Biochemist: The surface our nanobody covers is a mostly helical face of a Bacillota MpsC domain-containing protein, from the Na+-translocating membrane potential-generating system.

The target sequence is: MGDNLINAFSREKTKPKLSEQQRKKLQHEFKLHMEQYFKQKLGKGVDYTKVTICEDMLVIRGEGFLTEPEKFIAQTPSGRRTIRAARSHVALQHFQDNIRYFEEKLGAKVIHNIGGMEPDKDFWMNTLIFDRSFT

The starting binder is: DVQLVESGGGLVQAGGSLGLSCAASGTILGIALPGWYRQAPGKQREMVATSLSEDDTLYADSAKGRFTISRDNAKNTVYLQMNSLKPEDTAVYYCNYLIYNGGAISGDYWGQGTQVTVSS

In silico complex, binder last:
Amino acid sequence: MGDNLINAFSREKTKPKLSEQQRKKLQHEFKLHMEQYFKQKLGKGVDYTKVTICEDMLVIRGEGFLTEPEKFIAQTPSGRRTIRAARSHVALQHFQDNIRYFEEKLGAKVIHNIGGMEPDKDFWMNTLIFDRSFT
Amino acid sequence: DVQLVESGGGLVQAGGSLGLSCAASGTILGIALPGWYRQAPGKQREMVATSLSEDDTLYADSAKGRFTISRDNAKNTVYLQMNSLKPEDTAVYYCNYLIYNGGAISGDYWGQGTQVTVSS
Repeated sequence: MGDNLINAFSREKTKPKLSEQQRKKLQHEFKLHMEQYFKQKLGKGVDYTKVTICEDMLVIRGEGFLTEPEKFIAQTPSGRRTIRAARSHVALQHFQDNIRYFEEKLGAKVIHNIGGMEPDKDFWMNTLIFDRSFT
Repeated sequence: DVQLVESGGGLVQAGGSLGLSCAASGTILGIALPGWYRQAPGKQREMVATSLSEDDTLYADSAKGRFTISRDNAKNTVYLQMNSLKPEDTAVYYCNYLIYNGGAISGDYWGQGTQVTVSS
């Protein structure tokens, strides 16, 4: 009796883990979503985007984000710091724009958002940590 | 969108001085990094100076000590004061506004350029 109630409560509160097929489909769907978002909102697309769902994490990374002026600016240490600061400031807004989309698609809440970039390598990465594991 | 108009170019003798200005028309929302670039005949465009903030600037080695970038955010205008000019400074000078708003980057705007010619 008690075991049945506990199991029912757990199933109602806990979504099933993603199958390998579901994980790959969502990763592809999120990649396309983010590539379209960058093209539409930022005035410049990126060369490469990769999305990985692993455990409680959604990792989004990409390459080819720098404009020509940013490439010049990034050749100096102070320029790299400025690019990181400017991009980090607006990246917070860009993830706020997309957090609800990811939460709805994954059925979970984001509890951490950590990211960074290497302007001299034209590379960026963000990790969203959720309140449950998917794999 | 943003349109940029450079002015102040011209012919000047070596050792002379010239001041360039670049006025941005339209609405600038967010953070702007204005800068000056130049392109001499047969050469690639190069950075001359960039204003990272009101108190932080980058200069190319060729400009350091001779050129000064400044900005007036109320007028959406960036300036380049060029002193001790050399024939090697002869080029078309372009202003650029790199603008960040609402996302990672929203605009990379260029003016049409102004000619600077330094005669010996």

Numbering runs sequentially along each chain. How do they meet?

Structural biologist: The binder's framework and CDR2 cover the target's Pro69, Phe72 and Ile73, while CDR3 reaches Glu70, Ala86 and Arg87. All structures and binding effects here are computed, not measured. Each trial changes the best design so far, the template.

Biochemist: Tell me whether G102T, in CDR3, gains or loses affinity.

Structural biologist: It gains a great deal of predicted affinity and becomes the template. Glycine only grazes the target's Val90 and Gln93; threonine rests against both and His89, probably because it supplies a side chain to bury. The binder's Ser106 also gains a backbone hydrogen bond with the target's Lys41.

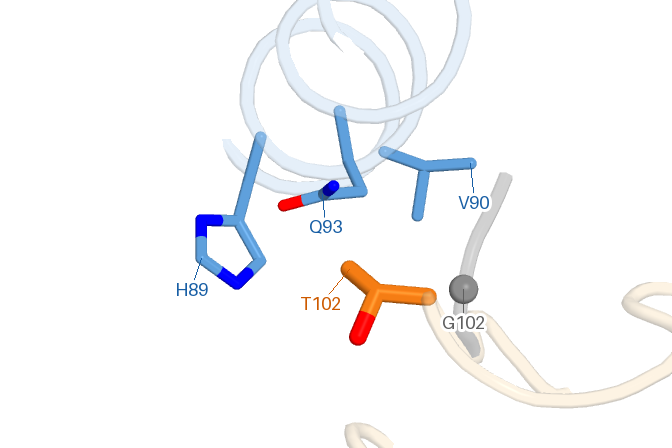
G102T beside target His89, Val90 and Gln93, with the old side chain gray, the new one orange and target residues blue. Each close-up shows one of several predicted models, with close polar atoms joined by dashes; the description keeps to bonds found in a majority of the models.

Biochemist: Does D56L/T102G/I105V reduce binding?

Structural biologist: Yes, sharply, in the prediction. Leu56 in CDR2 sits closer against the target's Ser78, but Gly102 gives up threonine's packing, Val105 in CDR3 makes only glancing contacts, and the bond to target Lys41 disappears.

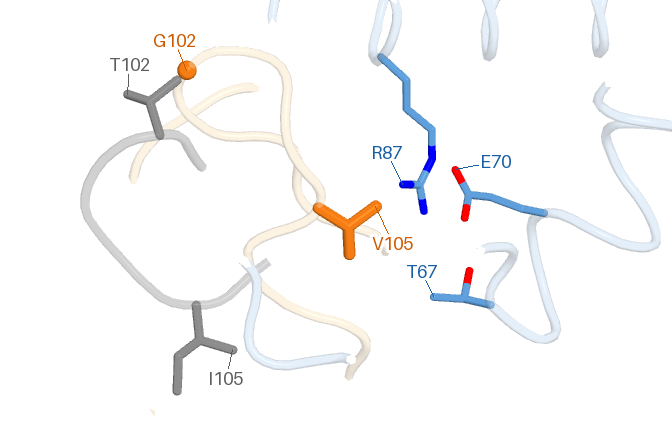
I105V and T102G near target Thr67, Glu70 and Arg87, with the old binder laid onto the new pose.

Biochemist: Might D56L/I99V make a weaker binder?

Structural biologist: Not weaker, just about equivalent as modelled, so the template stays. Leu56 skims the target's Ser78 as aspartate does, and CDR3 position 99 has no steady contact either way.

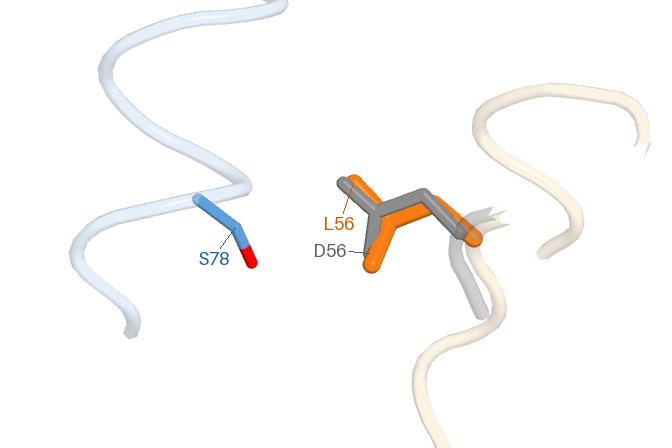
D56L beside target Ser78.

Biochemist: Would T102G/I105V bind any differently from the template?

Structural biologist: Yes, far more weakly, by prediction. Gly102 leaves the target's His89, Val90 and Gln93, and the binder shifts, bringing Val105 against target Thr67 and Glu70. CDR1 loses its hold on target Thr82 and Ala86.

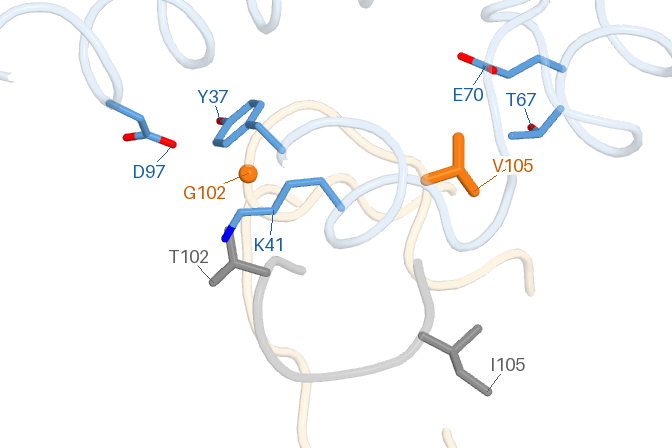
I105V and T102G near target Lys41, Thr67 and Glu70, with the old binder laid onto the new pose.

Biochemist: Does L58Y outperform the template?

Structural biologist: No, it is predicted to underperform. Leu58 in CDR2 touches the target's Ile73 and Thr76, whereas tyrosine keeps only Thr76. A branched aliphatic side chain may fit Ile73 better than a flat ring.

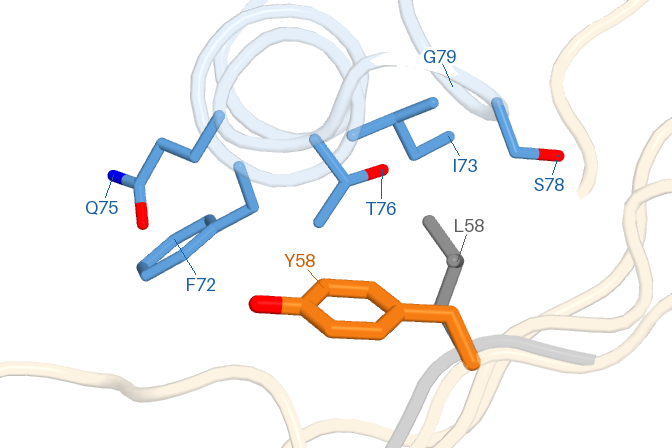
L58Y near target Phe72, Ile73 and Thr76.

Biochemist: Does L29S/D56L/I105V gain or lose affinity?

Structural biologist: It gains predicted affinity and becomes the template. Val105 settles against the target's Leu42, a hydrophobic partner that isoleucine only brushes. Position 29 in CDR1 stays clear of the target, and Leu56 still skims target Ser78. No single change can take the credit.

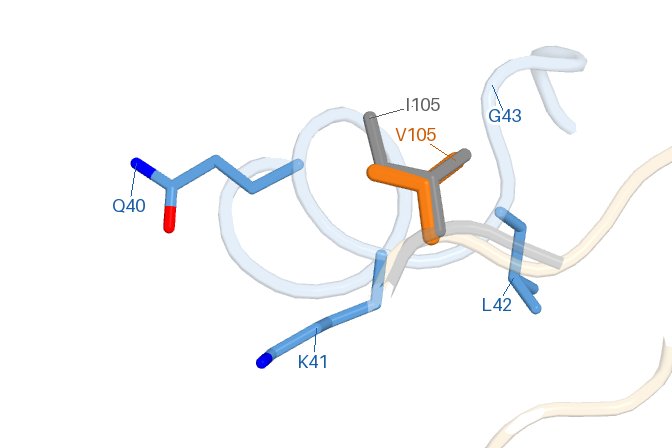
I105V beside target Gln40, Lys41, Leu42 and Gly43.

Biochemist: Does I31V/Y100W/S106H reduce binding?

Structural biologist: Yes, predicted binding falls steeply, and no reliable pose emerges. In the template, Ile31 meets the target's Ala86, Ser106 bonds to its Lys41, and Tyr100 hydrogen-bonds to its Glu70 while lying against Ala86 and Arg87. Tryptophan lacks tyrosine's hydroxyl, a plausible cost, though the other changes may matter too.

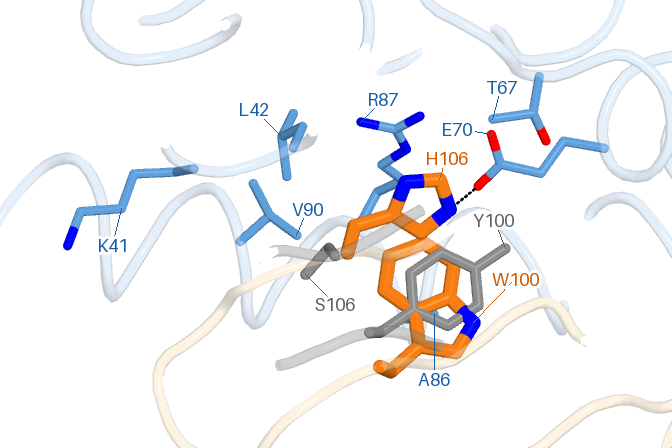
Y100W and S106H near target Lys41, Glu70, Ala86 and Arg87.

Biochemist: I wonder whether L33F/T102G makes a weaker binder.

Structural biologist: Yes, a much weaker one in the model. Phe33 in CDR1 meets the target's Thr82 more fully than leucine, but Gly102 only grazes target His89 and Val90, and the binder's Ile31 leaves target Ala86.

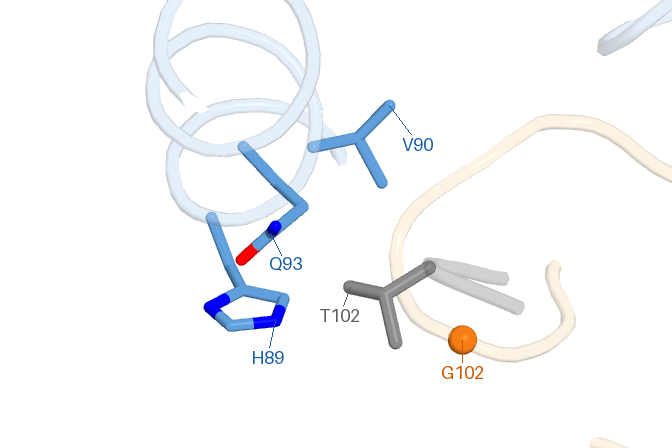
T102G beside target His89, Val90 and Gln93.

Biochemist: Would T102G alone bind any differently?

Structural biologist: Yes, the prediction is far weaker binding. Packing against the target's His89, Val90 and Gln93 fades, and the binder's Ser106 loses its backbone bond to target Lys41. This isolates threonine's value in this template.

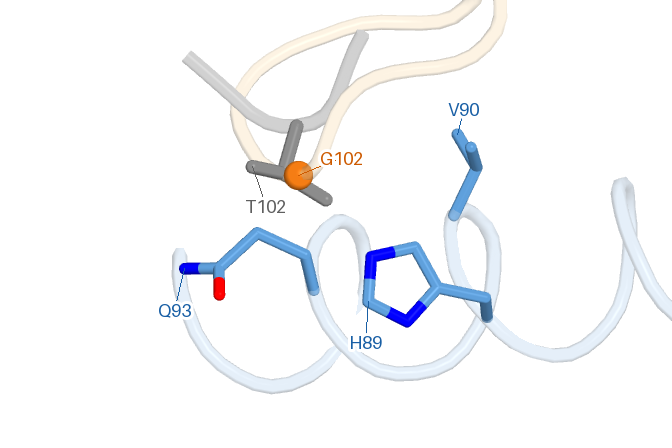
T102G near target His89, Val90 and Gln93.

Biochemist: Does T102G/S106K outperform the template?

Structural biologist: Yes, it is predicted to outperform it, and both changes carry forward. Gly102 again loses packing, and Lys106 only brushes the target's Gln40, Lys41 and Gly43. However, the binder's Gly103 gains a backbone hydrogen bond to target His94, and Val105 reaches target Arg87. Only S106K separates this from the previous trial, so lysine more than offsets the loss, perhaps by reseating the loop.

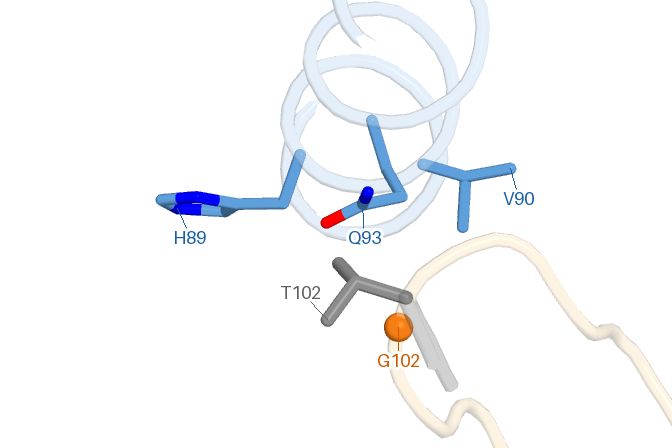
T102G with target His89, Val90 and Gln93.

Biochemist: Tell me whether L52P/L98I gains or loses affinity.

Structural biologist: It loses predicted affinity. Ile98 in CDR3 keeps leucine's contacts with the target's Pro69 and Glu70, but Pro52 in CDR2 holds only Thr82, giving up Ile73. The salt bridge from binder Arg45 to target Glu68 also goes. Proline's short, rigid ring may be responsible.

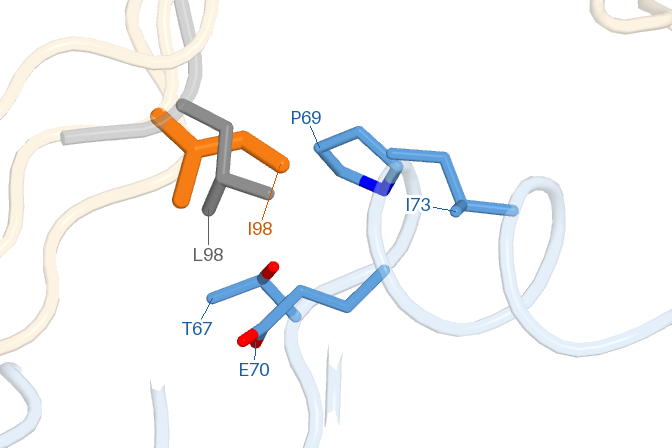
L98I near target Thr67, Pro69, Glu70 and Ile73.

Biochemist: Does L56F reduce binding?

Structural biologist: Yes, greatly, as computed. Leucine lightly touches the target's Ser78 and Thr82; phenylalanine finds no steady partner, and the binder's Leu52 leaves target Ile73. The ring may disturb CDR2, though these contacts hardly explain so large a drop.

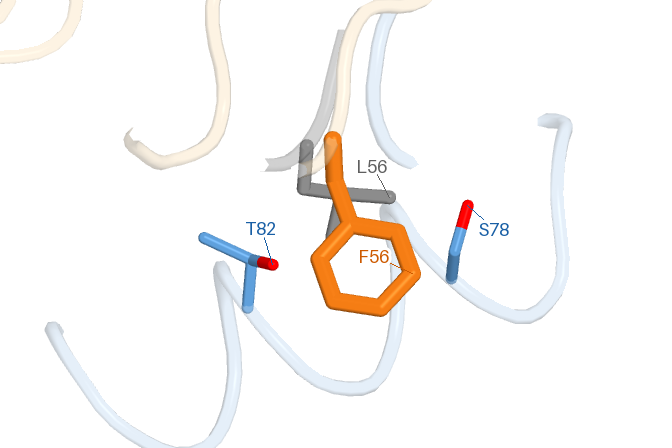
L56F near target Ser78 and Thr82.

Biochemist: Might L58I make a weaker binder?

Structural biologist: No, predicted binding is equivalent, and leucine stays. Isoleucine keeps the target's Ile73 and adds Thr76, while the binder's Leu52 trades Ile73 for Ser78. Either branched side chain seems to suit.

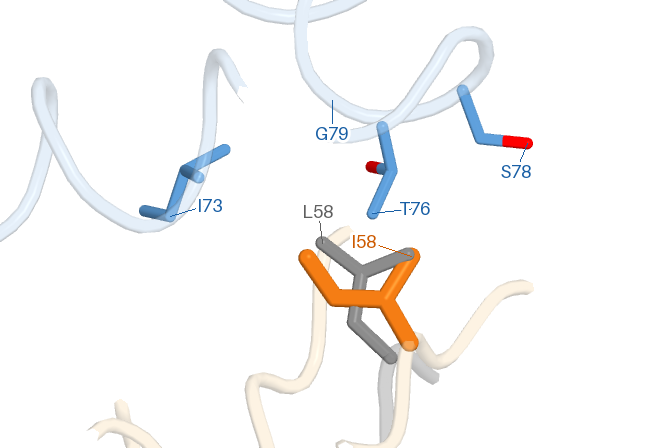
L58I near target Ile73, Thr76 and Ser78.

Biochemist: Would L56Y/L58S/Y100W bind any differently?

Structural biologist: Yes, far more weakly by prediction, with no dependable pose. The changes put a ring at 56, shrink the side chain covering the target's Ile73, and replace the tyrosine bonded to its Glu70. Any could contribute.

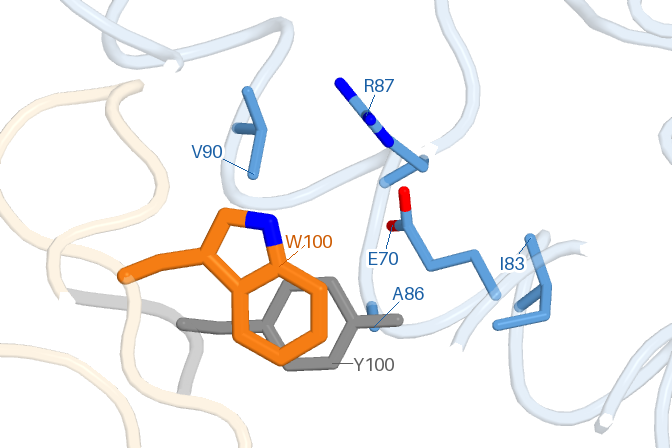
Y100W near target Glu70, Ala86 and Arg87.

Biochemist: Does G102A/K106G/D108N outperform the template?

Structural biologist: No, it underperforms in the model. Within CDR3, Ala102 meets the target's Val90 and Gln93, Gly106 bonds to its Lys41 backbone, and Asn108 gains Thr67 and Pro69. Yet the binder loses its bond to target His94 and some packing against Leu42 and Ile73, which may matter more.

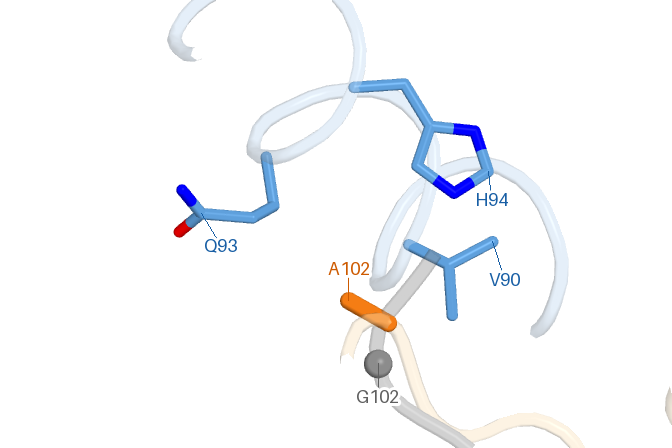
G102A beside target Val90, Gln93 and His94.

Biochemist: Does T50V/L58F/Y100D gain or lose affinity?

Structural biologist: It loses much of its predicted affinity, and its placement is uncertain. Thr50 and Leu58 in CDR2 both contact the target's Ile73 in the template. Asp100 removes a ring and could put negative charge beside target Glu70, though its effect isn't isolated.

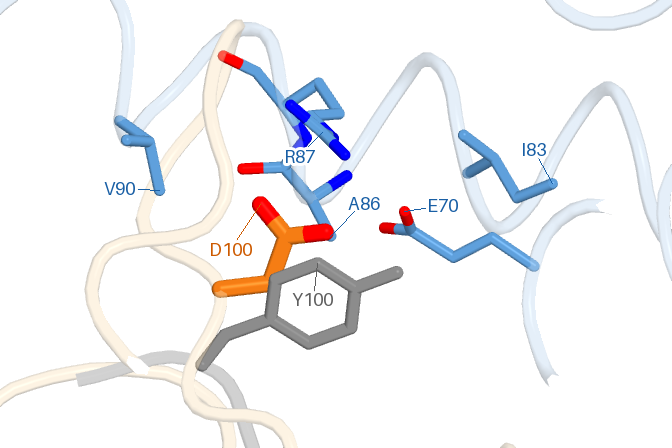
Y100D near target Glu70, Ala86 and Arg87.

Biochemist: Does Y100V/G102V/G103Q reduce binding?

Structural biologist: Yes, heavily in the prediction, leaving no trustworthy pose. Valine cannot reproduce Tyr100's hydrogen bond to the target's Glu70, and replacing both glycines may restrict the turn that reaches its His94.

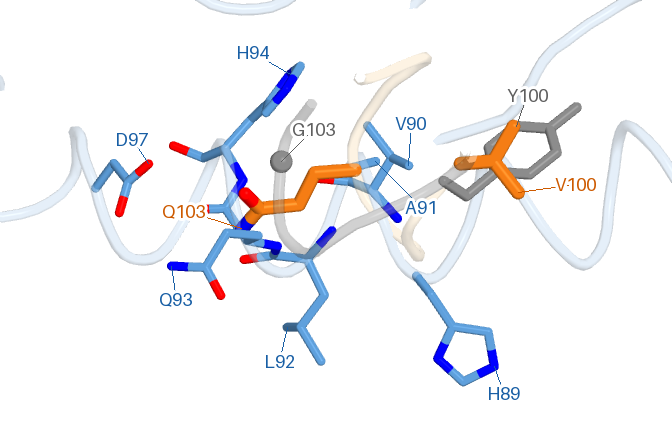
Y100V and G103Q near target Val90, Gln93 and His94, with the variant laid onto the earlier design's pose.

Biochemist: I wonder whether L52Y/L56T makes a weaker binder.

Structural biologist: Yes, it is predicted to be far weaker, and no convincing pose appears. The template's Leu52 spans the target's Ile73 and Thr82, where tyrosine may be too bulky, but the loss of Leu56 beside target Ser78 could also count.

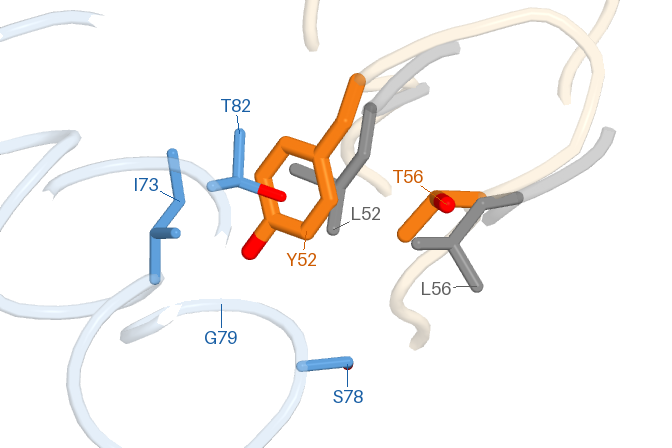
L52Y and L56T near target Ile73, Ser78 and Thr82.

Biochemist: Which design is best overall?

Structural biologist: The template carrying L29S/D56L/I105V/S106K, with position 102 back at glycine. It is predicted to bind far better than the start, with a confidently modelled interface.

Its sequence is: DVQLVESGGGLVQAGGSLGLSCAASGTISGIALPGWYRQAPGKQREMVATSLSEDLTLYADSAKGRFTISRDNAKNTVYLQMNSLKPEDTAVYYCNYLIYNGGAVKGDYWGQGTQVTVSS

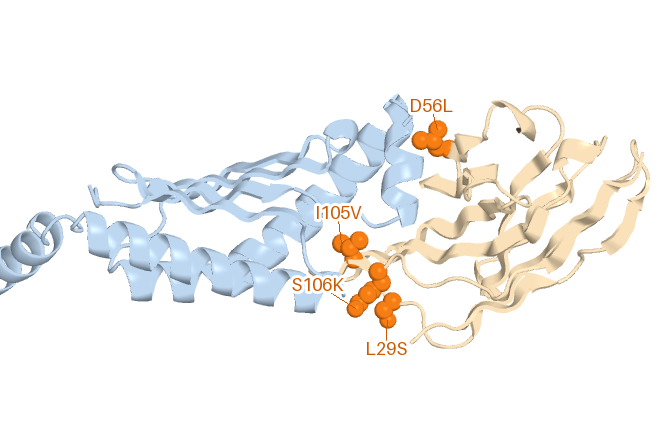
The final complex, with the target pale blue, the binder pale orange and side chains that differ from the start as orange spheres.

Biochemist: What does this target want from a binder?

Structural biologist: The predictions favor keeping Tyr100 against the target's Glu70, Ala86 and Arg87. Every variant replacing it lacks a reliable pose, although each carries other changes too. Around the target's Ile73, they favor Thr50, Leu52 and leucine or isoleucine at 58. The binder's Tyr37, Met47, Asn96 and Leu98 cover the patch around target Pro69 and Phe72, and Arg45 pairs with target Glu68.

CDR3 is best treated as a unit. With Ser106, the predictions prefer threonine at 102. With Lys106, glycine serves there, Gly103 bonds to the target's His94, and Val105 bonds to its Lys41 backbone while nestling against Leu42, Arg87 and Val90. The predictions discourage aromatic rings at 56 and 58, glycine at 102 alongside Ser106 and, less certainly, proline or tyrosine at 52.